Designing a nanobody against a Rho-binding antiterminator

A glutamine on a target strand is the hub of this site, touched by several residues of the starting nanobody. The target is the Rho-binding antiterminator of Saccharospirillum sp., possibly one domain of it. All structures here are computed, and every verdict on binding comes from a prediction, not a measurement.

Target sequence: MAAYQILDCDLHDYLEIACMHRYDLLVELLSGEQFNARALTTYTAKGKGEYLVLEADAGQQEVRIDRLLAITPLNPKACFGRVTFKP

Starting nanobody: QVQLQESGGGLVQAGGSLRLSCAASERLEDFGIMGWFRQAPGREREFLAQITVHVGLTYYAESVKDRTTISRDNAKNTVYLEMNNLNADDTGIYFCAARDLGSDGSRAEFDYWGQGTQVTVSS

Numbering runs sequentially along each chain, without an antibody scheme. Substitutions are always in the binder, and each variant is compared with the reference, the best design so far.

1. Ala108 in CDR3 only grazes the target's Ala58. Would A108L leave binding unaffected? No, predicted binding rises. Leucine packs against target Ala58 and Gln61, and the binder's Tyr59 gains contact with target Glu55. The longer side chain probably fills space that alanine leaves empty. This variant becomes the reference.

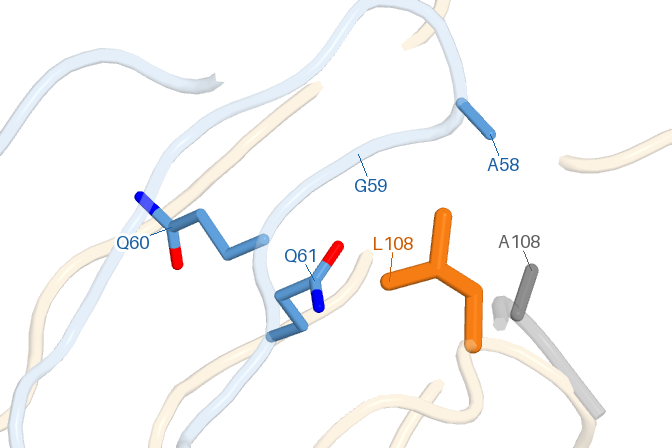
A108L beside target Ala58 and Gln61, with the old side chain gray, the new one orange and target residues blue. Here and below, any dashes link polar atoms that lie close in one sampled model; the text follows the consensus of the predictions, so the two can differ.

2. Gly32 in CDR1 brushes the target's Glu62, while Leu101 in CDR3 rests on target Lys48 and Tyr51. How does G32A with L101G rate? Very harmful, most likely, and the model cannot place the binder with confidence. Glycine removes a hydrophobic contact and may loosen CDR3, but the alanine could share the blame.

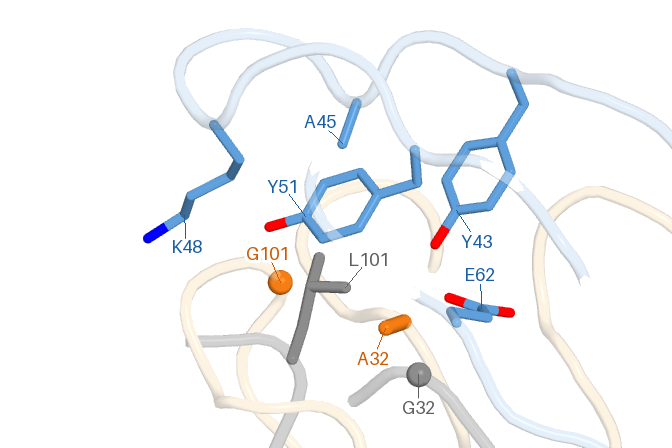
L101G and G32A, with target Lys48, Tyr51 and Glu62.

3. Ser106 in CDR3 hydrogen-bonds to the target's Glu33 and, through its backbone, to Gln61. Leu101 lies against target Lys48 and Tyr51. Would a variant with L101G and S106Q beat the reference? Probably not; it is predicted to fall far short. No reliable binding pose emerges. The recurrence of L101G casts suspicion on it, though the effect of glutamine cannot be separated out.

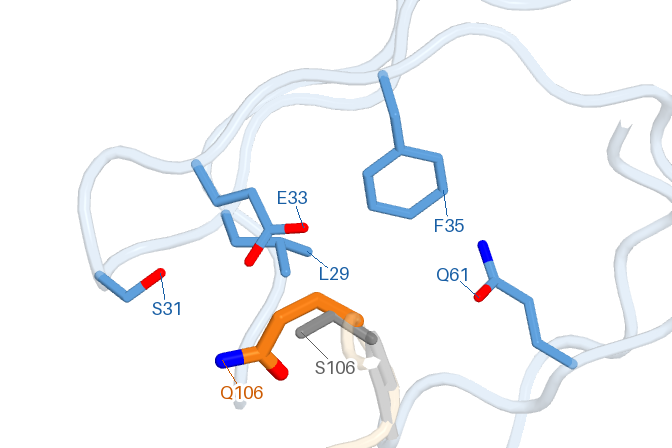
S106Q, with target Glu33, Phe35 and Gln61.

4. Ile33 in CDR1 packs against the target's Gln60, Gln61 and Glu62, and Ser106 bonds to target Glu33 and Gln61. Does I33F with S106D compromise binding? Yes, predicted binding is weaker. Phenylalanine keeps only Glu62, and aspartate finds no steady partner. The binder's Thr52 also leaves target Gln60, and its Tyr59 leaves Glu55. The ring may fit poorly, and the aspartate may be repelled by Glu33; either could explain the drop.

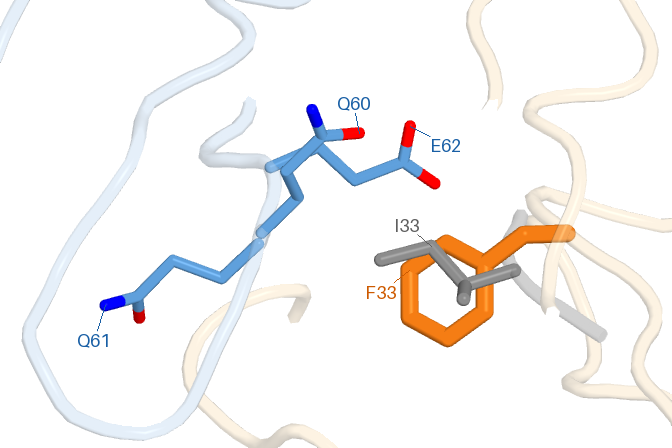
I33F, with target Gln60, Gln61 and Glu62.

5. Leu57 in CDR2 meets the target's Leu40, and Leu101 meets its Lys48 and Tyr51. Would you expect L57R with L101G to help the binder engage? No, it should hinder engagement severely, and the model settles on no trustworthy pose. Both substitutions remove a leucine contact, and one puts a charge beside a hydrophobic partner. L101G is again the common suspect, although it is never tested alone.

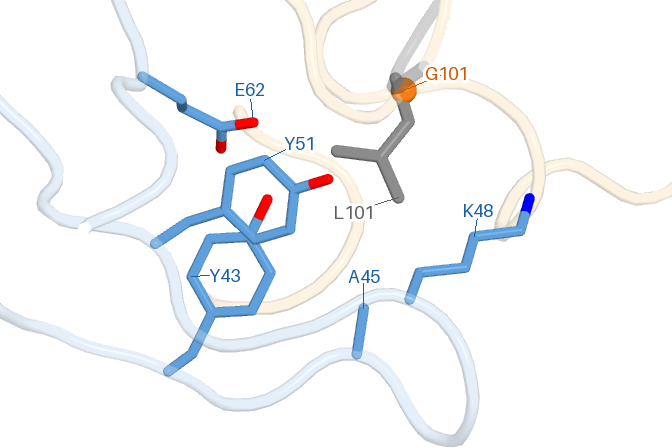
L101G in the variant laid onto the earlier design's pose, near target Lys48 and Tyr51.

6. His54 in CDR2 lies against the target's Tyr43 and Ala45. Does H54V raise binding? It doesn't; it lowers predicted binding. Valine holds Tyr43 but loses Ala45. The binder's Val55 loses target Thr41, and its Thr52 loses target Gln60, although its Gln50 gains packing there. A short, branched side chain seems unable to cover the surface that the ring spans.

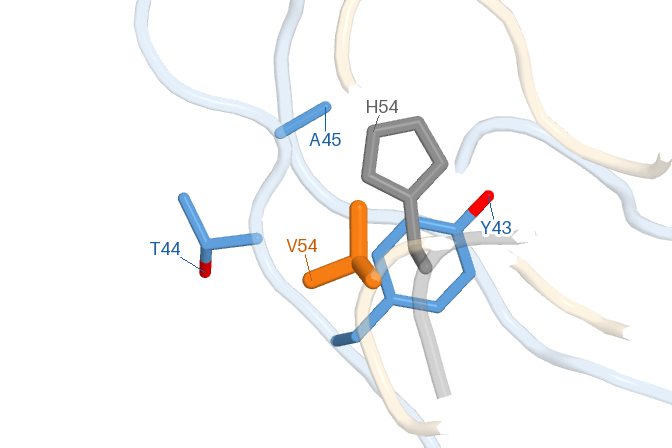
H54V, with target Tyr43 and Ala45.

7. Tyr59 in CDR2 packs on the target's Glu55, Gly59 and Gln60 and hydrogen-bonds to the backbone of Asp57. Leu101 sits on target Lys48 and Tyr51. Is it true that Y59S with L101F leaves binding unaffected? No, predicted binding drops steeply, and the binder's placement becomes uncertain. Serine gives up a broad ring, while phenylalanine may be too bulky for the leucine's place. Their effects cannot be told apart.

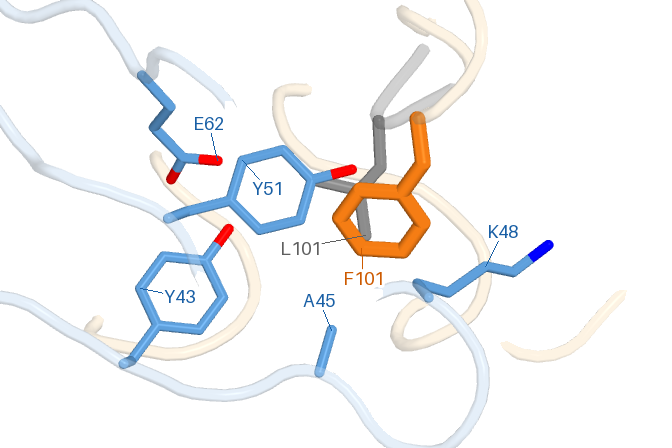
L101F, with target Lys48 and Tyr51.

8. His54 spans the target's Tyr43 and Ala45. How does H54N rate? Harmful, most likely. Asparagine touches only Tyr43, and the binder's Val55 again loses target Thr41. Since a polar and a nonpolar replacement give up these same contacts, histidine's size and flat shape probably matter more than polarity alone.

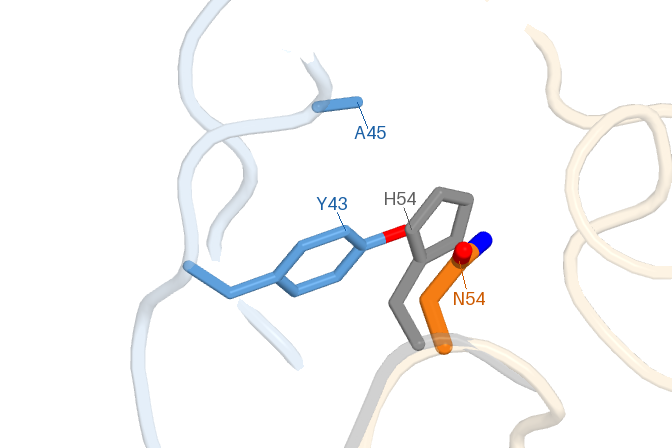
H54N, with target Tyr43 and Ala45.

9. Ser103 in CDR3 has no lasting contact with the target. If the S103E variant were built, would it beat the reference? Probably not; the two are predicted to be about even. Glutamate does form a salt bridge with target Arg67. Such a pair may gain little if it merely replaces interactions with water. The reference keeps its serine.

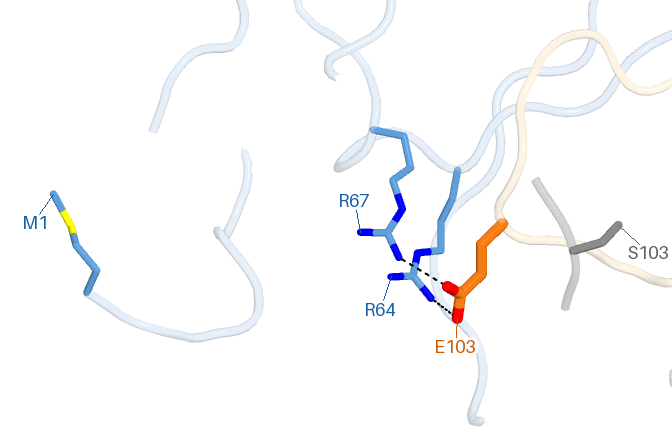
S103E, with target Arg64 and Arg67.

10. Gly105 in CDR3 skims the target's Gln61, Glu62 and Val63. Does G105P compromise binding? Yes, badly, according to the prediction, which yields no dependable pose. Proline restricts the backbone, removes an amide hydrogen and adds bulk. The loop probably needs glycine's flexibility or small size to pass so close to the target strand.

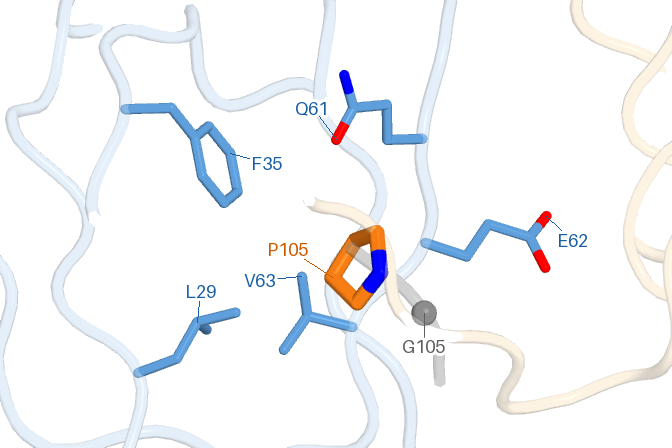
G105P, with target Gln61, Glu62 and Val63.

11. Thr58 in CDR2 makes only glancing contact with the target's Gln60. Would you expect T58N to help engagement? No, predicted engagement is essentially unchanged. Asparagine's contact with Gln60 is just as faint, suggesting that this side chain contributes little. Threonine stays.

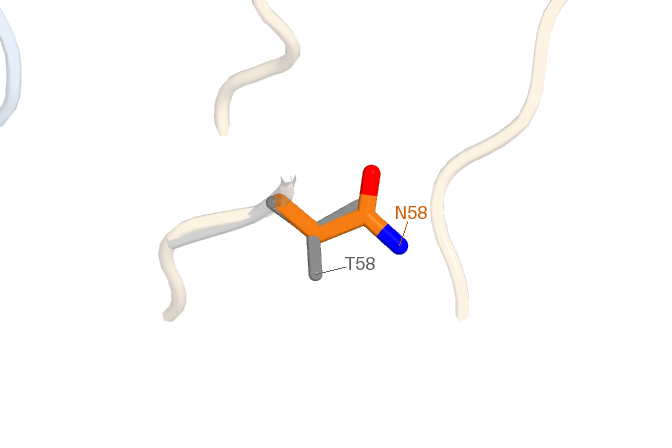
T58N, with no target residue close enough to be drawn.

12. Tyr59 packs on the target's Glu55, Gly59 and Gln60, and bonds to the Asp57 backbone. Does Y59F raise binding? It does, in the prediction. The hydrogen bond goes, but the ring keeps its packing partners and adds target Ala58. Without the hydroxyl, it may settle more closely against this loop. This variant is the new reference.

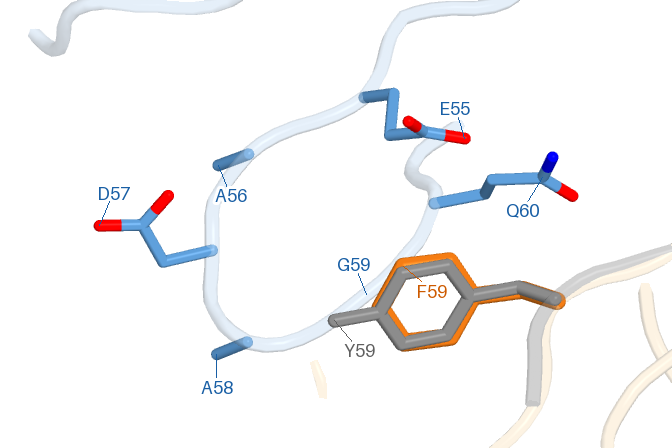
Y59F, with target Glu55, Asp57, Ala58, Gly59 and Gln60.

13. Leu101 packs against the target's Lys48 and Tyr51, and in this reference also makes a backbone hydrogen bond to Tyr51. Would L101R leave binding unaffected? No, predicted binding falls sharply, with no convincing pose. This substitution comes alone, so it shows that the position matters. Arginine may be repelled by Lys48, but the poor results of the glycine and phenylalanine variants suggest a broader need for leucine's shape and hydrophobicity.

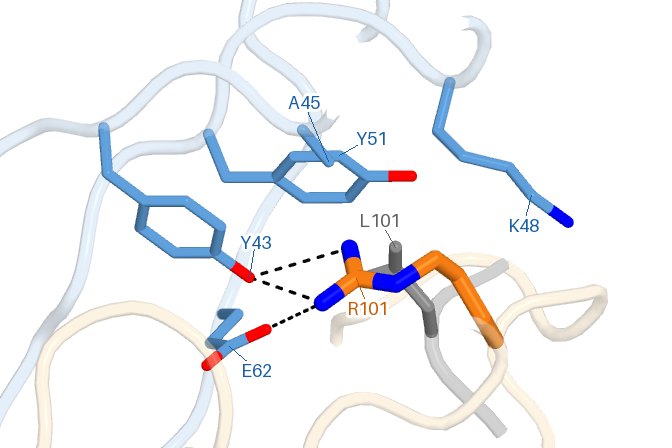
L101R, with target Lys48 and Tyr51.

14. In the current reference, Asp104 in CDR3 lightly touches the target's Arg67, and Gly105 grazes its Glu62 and Val63. How does D104F with G105A rate? Very harmful, most likely. Phenylalanine packs on target Leu29 instead, and alanine just reaches Gln61. The binder's Ile33 and Arg99 lose their contacts with target Gln60, and its Phe59 loses Glu55. CDR3 may have shifted, which would fit the proline result at position 105, but losing the acid could also contribute.

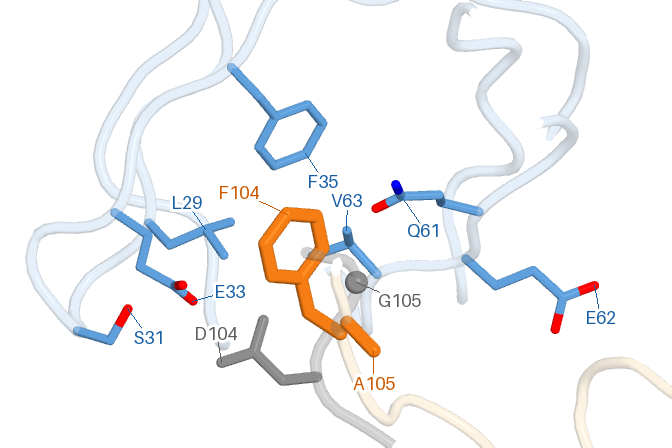
D104F and G105A, with target Leu29, Gln61, Glu62 and Val63.

15. Leu57 packs on the target's Leu40, while Ser106 hydrogen-bonds to target Glu33 and touches Phe35. Would a variant with L57F and S106Y beat the reference? Most likely, yes. Phe57 covers target Leu40, Thr41 and Gln60. Tyr106 packs on target Phe35, Ala56 and Gln61 and keeps a hydrogen bond to Glu33, now involving backbone. The binder's Gln50 and Arg107 gain hydrogen bonds to target Gln60 and Gln61 respectively, and its Val55 reaches Val53. In exchange, its Phe59 loses Glu55 and Gln60, and its Arg99 loses a bond to Gln60. Wider aromatic coverage is the likely benefit, though neither ring can be credited alone. Both are carried forward.

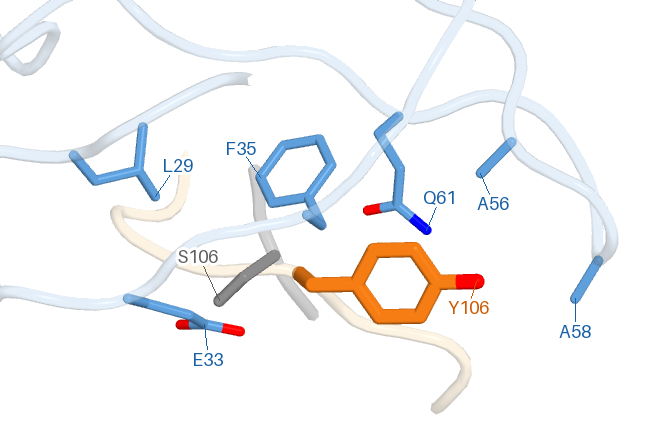
S106Y, with target Glu33, Phe35, Ala56 and Gln61.

16. Asp104 now packs against the target's Arg67 and forms a salt bridge with it, while Leu108 rests on target Ala58. Does D104E with L108K compromise binding? It doesn't; it strengthens predicted binding. Glu104 still packs on Arg67, without the salt bridge, and Lys108 still packs on Ala58, presumably through its hydrocarbon stem. The binder's Ile33 loses target Glu62. These contacts do not explain the gain. Both substitutions are kept.

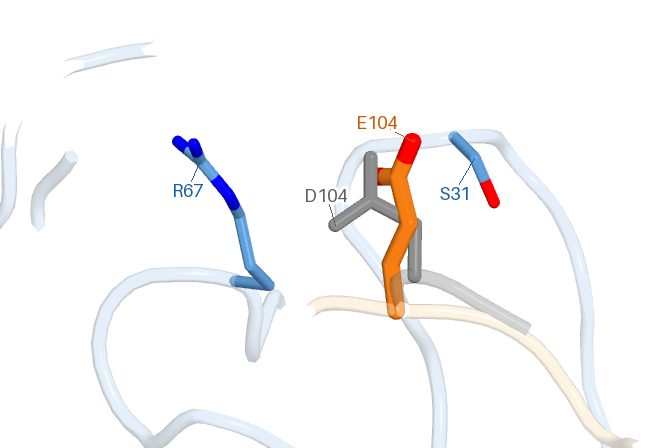
D104E, with target Ser31 and Arg67.

That last variant is the best overall, with a confidently modelled interface and far better predicted binding than the start. It carries L57F, Y59F, D104E, S106Y and lysine in place of Ala108.

Final nanobody: QVQLQESGGGLVQAGGSLRLSCAASERLEDFGIMGWFRQAPGREREFLAQITVHVGFTFYAESVKDRTTISRDNAKNTVYLEMNNLNADDTGIYFCAARDLGSEGYRKEFDYWGQGTQVTVSS

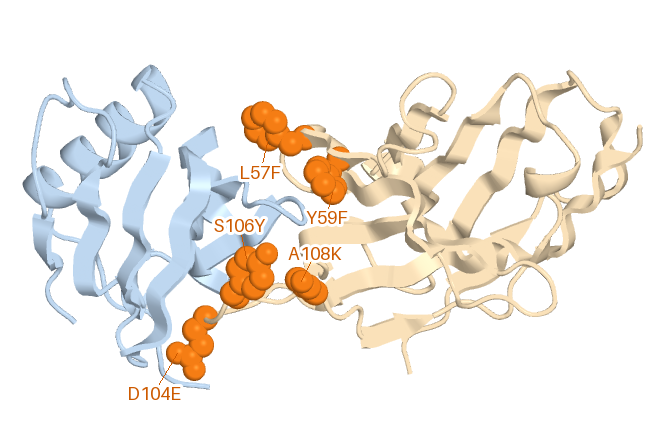
The whole final complex, with the target pale blue, the binder pale orange and side chains that differ from the start as orange spheres.

What does this target want from a binder? The predictions favor broad packing around its Gln60, which the binder's Ile33, Gln50, Thr52, Phe57 and Thr58 backbone all contact. They favor leucine at binder position 101 against target Lys48 and Tyr51, histidine at 54 across Tyr43 and Ala45, and glycine at 105. Phenylalanine suits position 59 beside target Ala58 and Gly59, and a side chain longer than alanine suits 108, also against Ala58. Aromatic rings at 57 and 106 are favored as a pair, covering target Leu40 and Phe35. The best design keeps an acid at 104 near target Arg67.

The predictions argue against arginine at 101, valine or asparagine at 54, and proline at 105. Glycine or phenylalanine at 101, alanine at 105, phenylalanine at 33 or 104, and aspartate at 106 are also suspect, though they appear only in paired substitutions. Polar bonds alone are a poor guide here: a new salt bridge at 103 brings no predicted gain, while giving up the hydrogen bond at 59 does.